Residue substitutions at a nanobody interface with L-rhamnose mutarotase

The target is a bacterial L-rhamnose mutarotase, an enzyme that interconverts the anomeric forms of the sugar L-rhamnose. The binder is a nanobody of 116 residues. Numbering is sequential along each chain and does not follow an antibody scheme.

Target sequence: MERVASIMYLYPGNKEEYKKRHDELWPEMKEALKAHGAANYSIFLDEKTDTLFAYVEVEDKAIYDKIAETEICQKWWKYMAPIMKSNPNNSPVAVDLKEVFYLA

Starting nanobody sequence: QVQLQESGGGLVQAGGSLRLSCVASGRTFSDDQTVWFRQAPGKERKFVAAITGGSTGYAESVKGRFTISRDNAKNTVHLQMNSLKPEDTAVYYCHSFDTETRIDYWGKGTQVTVSS

The predicted pose of the binder on its target:
Amino acid sequence: MERVASIMYLYPGNKEEYKKRHDELWPEMKEALKAHGAANYSIFLDEKTDTLFAYVEVEDKAIYDKIAETEICQKWWKYMAPIMKSNPNNSPVAVDLKEVFYLA
Amino acid sequence: QVQLQESGGGLVQAGGSLRLSCVASGRTFSDDQTVWFRQAPGKERKFVAAITGGSTGYAESVKGRFTISRDNAKNTVHLQMNSLKPEDTAVYYCHSFDTETRIDYWGKGTQVTVSS
């Protein structure tokens, strides 16, 4: 399992909407995450800065990254893009974080 | 140099309409996300509407009244504001984010005042 962490950027005023959309995560999107080896997926919000911190454990990062090619992921991105900082292909703007400490 | 310039603000009676424009220079809007924010006196800047490629999104308070659109030929993003209410009174800002350089660009804002 690889541990993957990143930050993303929520637009102000969208905290409740972001949580609601994830509480109602589409079943097909959930299945796509599992099929690409994702587990223990958490997203944390710093409410002062509207910064999102995502953490996920993946079996193989290269396989996980292929989720971007799926139709369901592209639809999910399009759905989410208006409330968060997004790339031209609707994926969230993200900064990969380096792991600097791990305690099992 | 990237610059964003808003125009189209002003004083309007409740129920009226305004059309805001944001023109970019030094960078094309093309497929990049463009966002309108607004800021009322003494309050935080709040999301109003966004366009990313062909996808649009709106704050709940403006859905059905505001429409965001892009004119790539003129490198311009518009915000059509209909059925304006006094609570829409704010300075409206255009925002663009360059995903390659990770630089946020903001216009200087345009004042919208809606009288009751």

The site on the target combines a helical stretch (Lys78, Ala81, Pro82, Ile83) with loop residues: Tyr11, Pro12 and Asn14 near the start of the chain, the run from Met84 to Pro88 with Asn90, and Val93 to Val95. It offers nonpolar patches, exposed backbone and two lysines, but no acidic side chain.

In the starting nanobody, CDR1 places Asp31 against target Pro88, and Gln33 and Val35 against target Tyr11; Gln33 also hydrogen-bonds to Tyr11 and to the backbone of Ala81, Met84 and Ser86. Framework residues Phe37 and Phe47 pack on Tyr11, and Phe47 also reaches Pro82. In CDR2, Ala50 lies on Pro82 and Ser55 on Lys78. In CDR3, Phe97 packs against Lys85 and Val93, Thr99 against Asn87, and Asp104 forms a salt bridge with Lys85.

All structures and outcomes below are computed, not measured, and whether any of these designs binds in reality is unknown. Each variant is compared with the parent, the best-ranked design at that point.

1. The first variant combines Thr34Met in CDR1 with Thr52Asn and Ser55Ala in CDR2. The affinity conferred by the three together is predicted to exceed that of the parent. Thr52 makes only slight contact with the target, whereas Asn52 hydrogen-bonds to the side chain of Asn90 and the backbone of Asn87. Residue 55 packs on Lys78 before and after, and residue 34 has no steady contact in either form. The amide of Asn plausibly suits this polar loop, but the substitutions are not separated, so none can be credited alone. The variant becomes the parent.

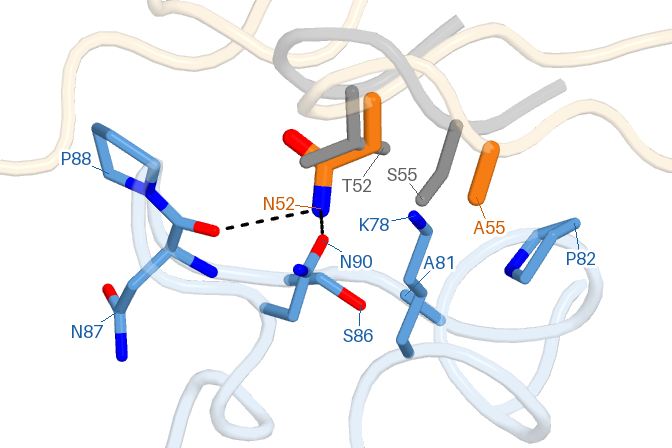
Close-up of Thr52Asn and Ser55Ala near target residues Lys78, Pro82, Asn87 and Asn90, with the old side chains gray, the new ones orange and the target blue. Throughout, dashed lines are the polar contacts of just the one model drawn; the text follows the consensus of the predictions, so the two can differ.

2. The next substitution is Ala50Lys, in CDR2. Applied to the parent, it is predicted to disfavor binding, and the parent stands. Ala50 packs on Pro82; Lys50 instead packs on Ala81 and hydrogen-bonds to its backbone and to Ser86. The whole pose shifts. Asn52 gains packing on Pro88 and a bond to the Ser86 backbone, and Glu44 meets Gly13, but Gln33 loses its packing on Tyr11 and its bonds to the backbone of Ala81 and Met84. A long, charged side chain probably fits poorly where a small one lay against proline.

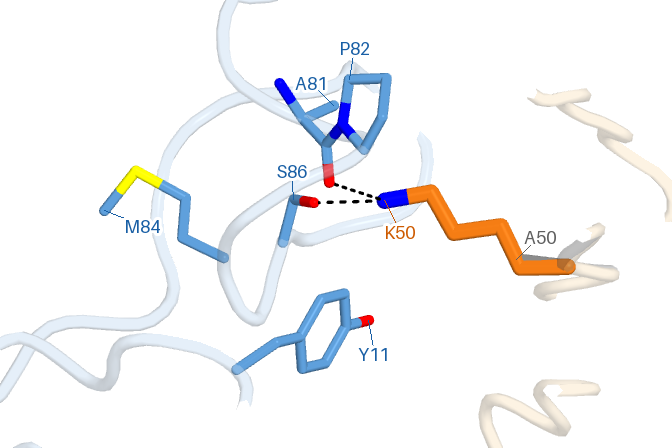
Close-up of Ala50Lys, with the old binder laid onto the new pose, near target residues Tyr11, Ala81, Pro82, Met84 and Ser86.

3. Phe97Trp alters CDR3. What this variant does to predicted binding, relative to the parent, is reduce it by a large margin, and the parent is retained. Phe97 packs against Lys85 and Val93 of the target. For Trp97 the model offers no dependable placement, so no new contacts can be described. Both side chains are aromatic, so the greater bulk of Trp is the likelier difficulty.

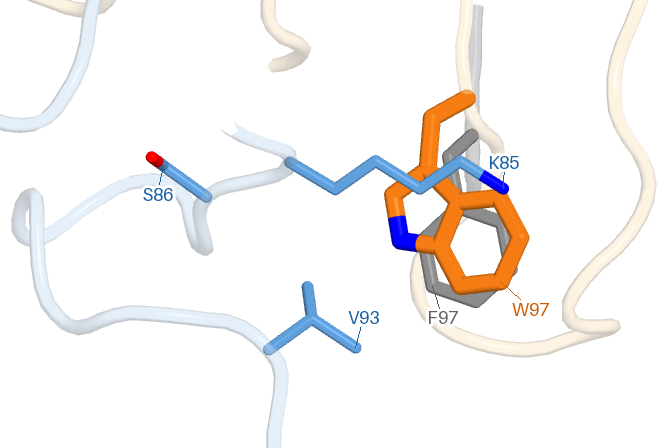
Close-up of Phe97Trp near target residues Lys85, Ser86 and Val93.

4. Gly57Ser lies in CDR2. The affinity it confers is predicted to trail that of the parent, which is kept. Gly57 only grazes Pro82, while Ser57 packs on it. The variant therefore gains contact yet ranks lower, which the contacts alone do not explain; a polar hydroxyl group against nonpolar proline may be a poor exchange.

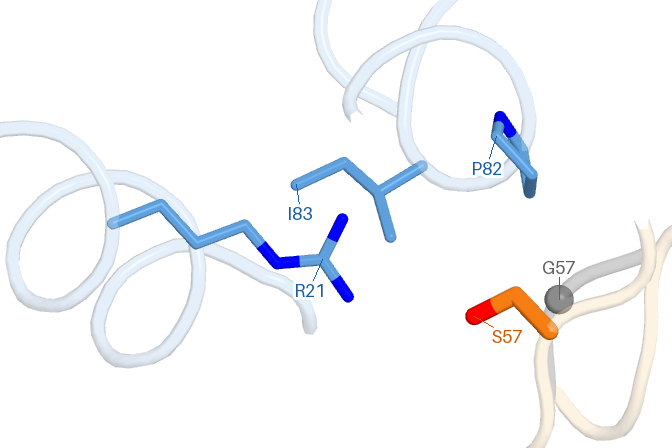
Close-up of Gly57Ser near target residues Arg21, Pro82 and Ile83.

5. Three substitutions, one in each CDR, come together here: Asp31Trp, Asn52Tyr and Phe97His. Applied to the parent, they are predicted to disfavor binding strongly, and the parent is unchanged. In the parent, Asp31 packs on Pro88, Asn52 hydrogen-bonds to Asn90 and the Asn87 backbone, and Phe97 packs on Lys85 and Val93. None of the replacements is placed reliably. The variant exchanges an acid, an amide and a nonpolar ring for side chains of different character, but which change does the damage cannot be told.

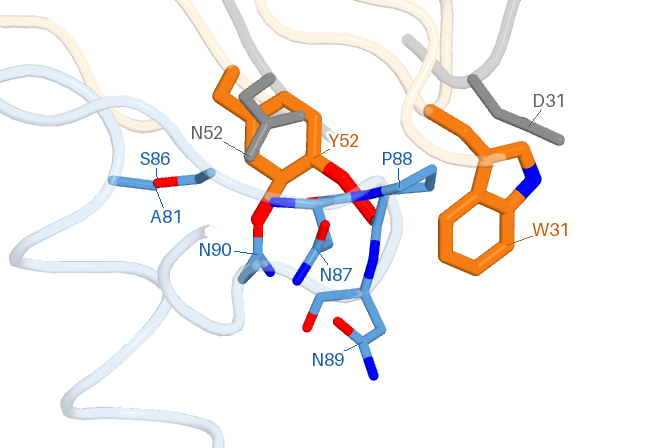
Close-up of Asp31Trp and Asn52Tyr near target residues Ser86, Asn87, Pro88 and Asn90.

6. This variant carries Gln33Ile in CDR1 with Ala50Val and Thr56Leu in CDR2. What it does to predicted binding, relative to the parent, is reduce it greatly, so the parent remains. Gln33 packs on Tyr11 and hydrogen-bonds to it and to the backbone of Ala81, Met84 and Ser86; Ala50 lies on Pro82, and Thr56 only brushes it. The new side chains have no trustworthy modelled position. Ile cannot replace the hydrogen bonds of Gln33, which may contribute, although the other two changes are not excluded.

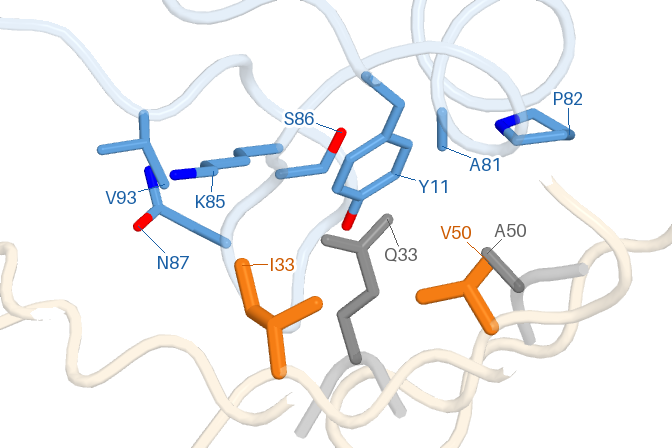
Close-up of Gln33Ile and Ala50Val near target residues Tyr11, Ala81, Pro82 and Ser86.

7. Asp31Gln and Val35Tyr in CDR1 are joined by Gly53Met in CDR2. The affinity conferred by this set is predicted to fall far short of that of the parent, which is not replaced. Asp31 packs on Pro88 and Val35 on Tyr11, while Gly53 has no steady contact. The model does not settle on positions for the new residues. Tyr is much larger than Val and may crowd the surface at Tyr11, but the combination leaves the cause open.

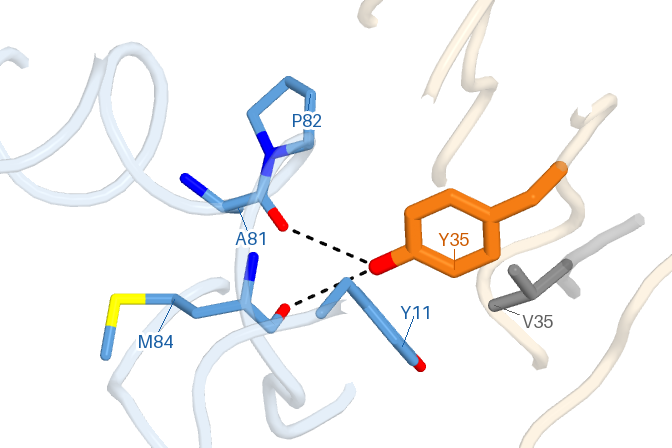
Close-up of Val35Tyr near target residues Tyr11, Ala81, Pro82 and Met84.

8. Val35Leu is a single substitution in CDR1. Applied to the parent, it is predicted to disfavor binding severely, and the parent stays in place. Val35 packs on Tyr11; the contacts of Leu35 cannot be read with confidence. Because both residues are nonpolar and differ by one carbon, the result suggests that space here is tight.

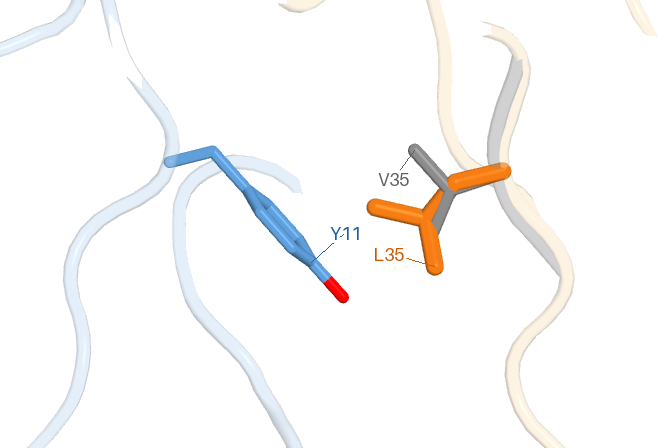
Close-up of Val35Leu, with the variant laid onto the earlier design's pose, near target residue Tyr11.

9. Thr56Ile is made in CDR2. What this variant does to predicted binding, relative to the parent, is improve it, and it becomes the new parent. The contacts hardly account for this, since both Thr56 and Ile56 only graze Pro82. Ile is the more nonpolar of the two, which may suit the neighborhood of a proline.

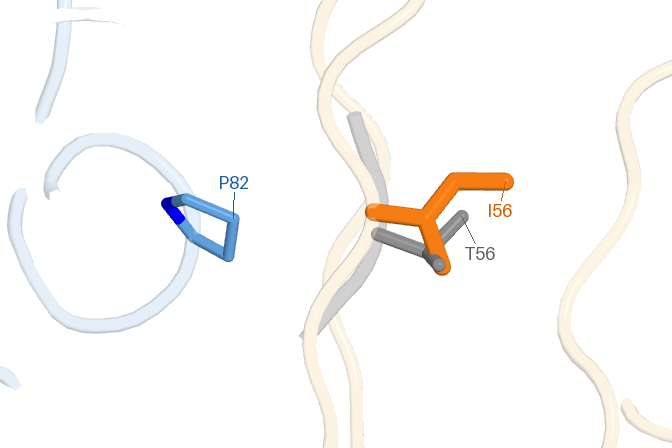
Close-up of Thr56Ile near target residue Pro82.

10. Asn52Lys, also in CDR2, acts on one of the residues carried forward from the first variant. The affinity it confers is predicted to trail that of the parent by a wide margin, and the parent is kept. Asn52 hydrogen-bonds to Asn90 and to the backbone of Asn87, whereas Lys52 is not confidently placed. Lys brings length and positive charge to a site without an acidic partner, a likely disadvantage.

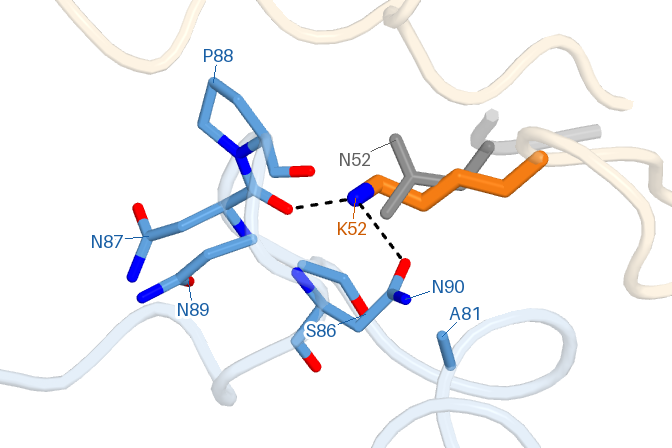
Close-up of Asn52Lys near target residues Ser86, Asn87, Pro88 and Asn90.

11. Phe97Val returns to CDR3. Applied to the parent, it is predicted to disfavor binding strongly, and the parent is retained. Phe97 packs on Lys85 and Val93, while Val97 receives no reliable position. Val is nonpolar but much smaller and lacks the ring, so it probably cannot fill the same space.

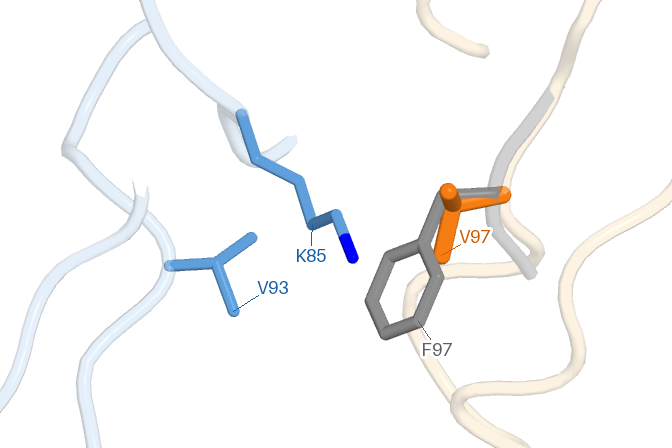
Close-up of Phe97Val, with the variant laid onto the earlier design's pose, near target residues Lys85 and Val93.

12. Ala50Pro changes a CDR2 residue. What this variant does to predicted binding, relative to the parent, is reduce it by a large margin; the parent stands. Residue 50 packs on Pro82 in both forms, so the local contact survives. What disappears is a backbone-to-backbone hydrogen bond between Phe47 of the binder and Pro12 of the target. Proline restricts the chain that carries it, which may disturb the binder's backbone nearby.

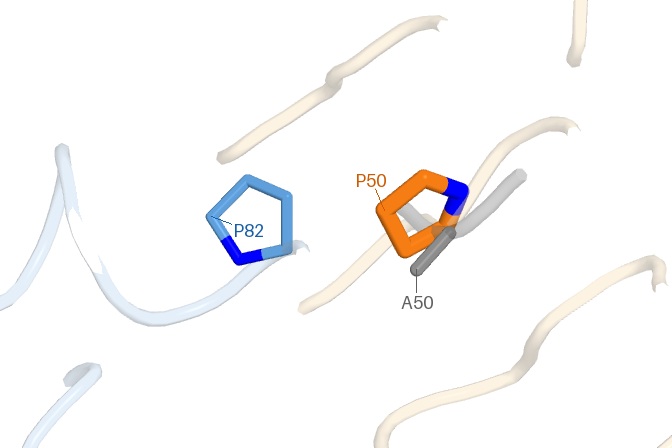
Close-up of Ala50Pro near target residue Pro82.

13. Here Asp31Lys in CDR1, Ile56Val in CDR2 and Phe97Met in CDR3 are combined. The affinity conferred by the set is predicted to be far below that of the parent, which remains. Asp31 packs on Pro88, Ile56 touches Pro82 lightly, and Phe97 packs on Lys85 and Val93; none of their replacements has a dependable pose. Asp31Lys reverses a charge on a surface that already holds lysines, a plausible handicap, but the three effects cannot be separated.

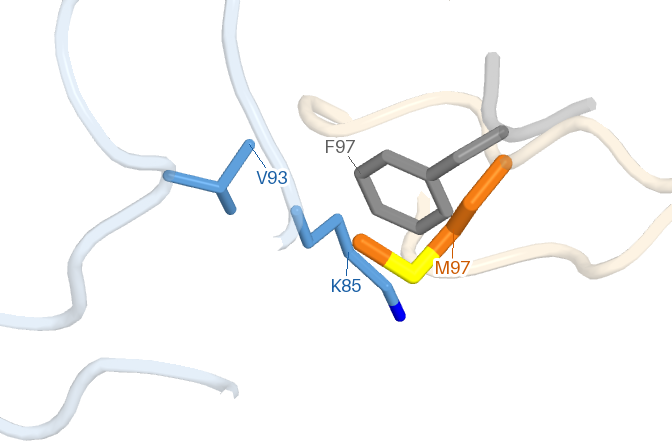
Close-up of Phe97Met, with the variant laid onto the earlier design's pose, near target residues Lys85 and Val93.

14. Asn52Lys and Ile56Thr in CDR2 accompany Arg102Ile in CDR3. Applied to the parent, the trio is predicted to disfavor binding strongly, and the parent does not change. Lys52 keeps the bonds to Asn90 and the Asn87 backbone, adds one to the Pro88 backbone, and packs on Ser86. Residue 56 still only brushes Pro82. Elsewhere, Ile102 loses the light contacts of Arg102 with Tyr9, Val93, Ala94 and Val95, and Phe47 no longer packs on Pro82. These losses may outweigh the gains, but no single substitution can be blamed.

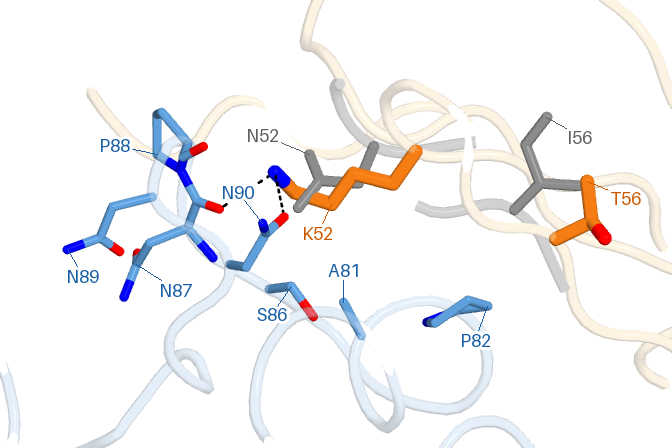
Close-up of Asn52Lys and Ile56Thr near target residues Pro82, Ser86, Asn87, Pro88 and Asn90.

15. Gly54Asn is a CDR2 substitution. What this variant does to predicted binding, relative to the parent, is improve it, and it is carried forward as the new parent. Residue 54 makes only slight contact with Lys78 before and after, so the contacts leave the gain largely unexplained. A polar amide is at least compatible with a neighboring lysine.

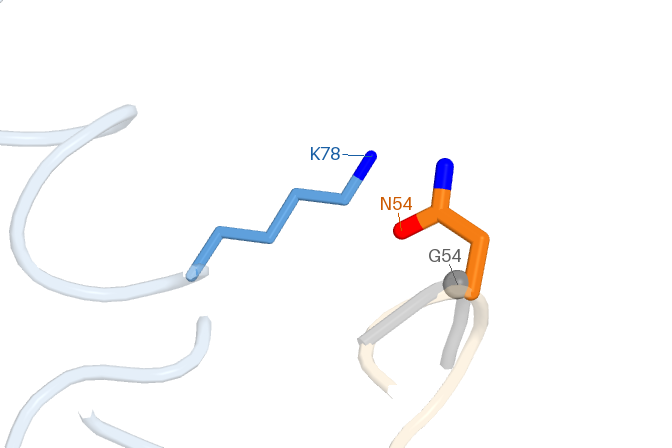
Close-up of Gly54Asn near target residue Lys78.

16. Phe97Ile is made in CDR3. The affinity it confers is predicted to trail that of the parent by a wide margin, and the parent is kept. Phe97 packs on Lys85 and Val93; Ile97 has no position that can be trusted. Ile is nonpolar but has no aromatic ring, and probably does not reproduce the fit of Phe.

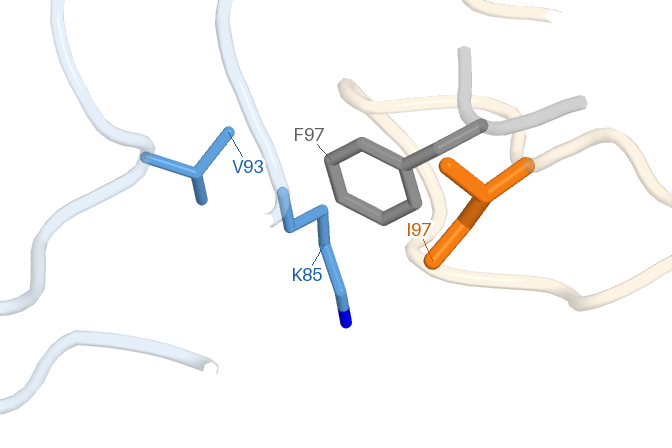
Close-up of Phe97Ile near target residues Lys85 and Val93.

17. Asp31Glu, in CDR1, preserves the negative charge. Applied to the parent, it is predicted to be close to neutral for binding, and the parent is not replaced. Asp31 packs on Pro88, while the longer Glu31 only skims it. The shared charge may matter more here than close packing.

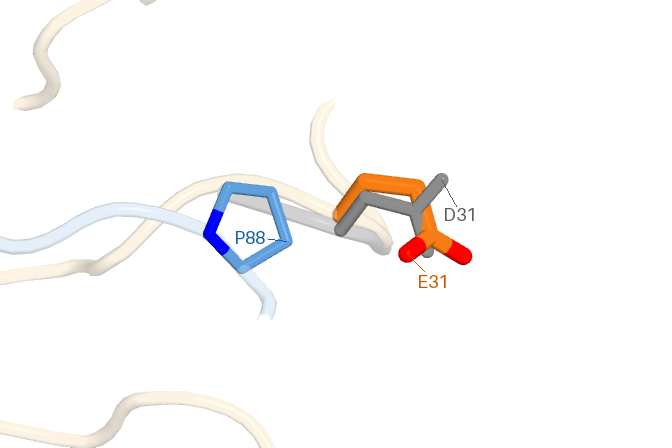
Close-up of Asp31Glu near target residue Pro88.

The best design overall is therefore the variant of paragraph 15, which carries Thr34Met, Thr52Asn, Gly54Asn, Ser55Ala and Thr56Ile. It is predicted to bind far better than the starting nanobody.

Final nanobody sequence: QVQLQESGGGLVQAGGSLRLSCVASGRTFSDDQMVWFRQAPGKERKFVAAINGNAIGYAESVKGRFTISRDNAKNTVHLQMNSLKPEDTAVYYCHSFDTETRIDYWGKGTQVTVSS

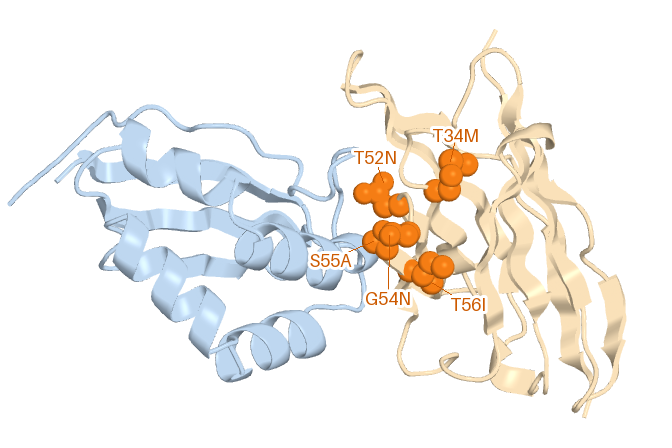
The whole final complex, with the target pale blue, the binder pale orange and the side chains that differ from the start shown as orange spheres.

Taken together, the predictions favor a binder that matches this site closely in size and polarity. Position 97 needs Phe, packed on target Lys85 and Val93: Trp, Val and Ile each fail there alone, and His and Met appear only in combinations that rank far lower. Position 35 favors Val against Tyr11, since even Leu is strongly disfavored. Position 50 favors a small Ala against Pro82; Lys and Pro both rank lower, and Val is seen only in a poor combination.

Position 52 favors an amide that bonds to Asn90 and the Asn87 backbone. Lys is strongly disfavored there alone, even though it can keep those bonds in one modelled combination. Position 31 accepts either acid, while Trp, Gln and Lys occur only in poor combinations. Gln33 appears valuable for its hydrogen bonds, but its replacement is never isolated.

At the edge of CDR2, Ile56 and Asn54 are favored over Thr and Gly for reasons the contacts do not show, and Gly57 is better left without a side chain. Phe37, Phe47, Thr99 and Asp104 also contact the target in the final model, Asp104 through its salt bridge with Lys85, but they are never varied, so their importance is inferred from contacts alone. The predictions advise against added bulk at tightly packed positions, new lysines facing a site without acids, and judging a substitution by the number of contacts it gains.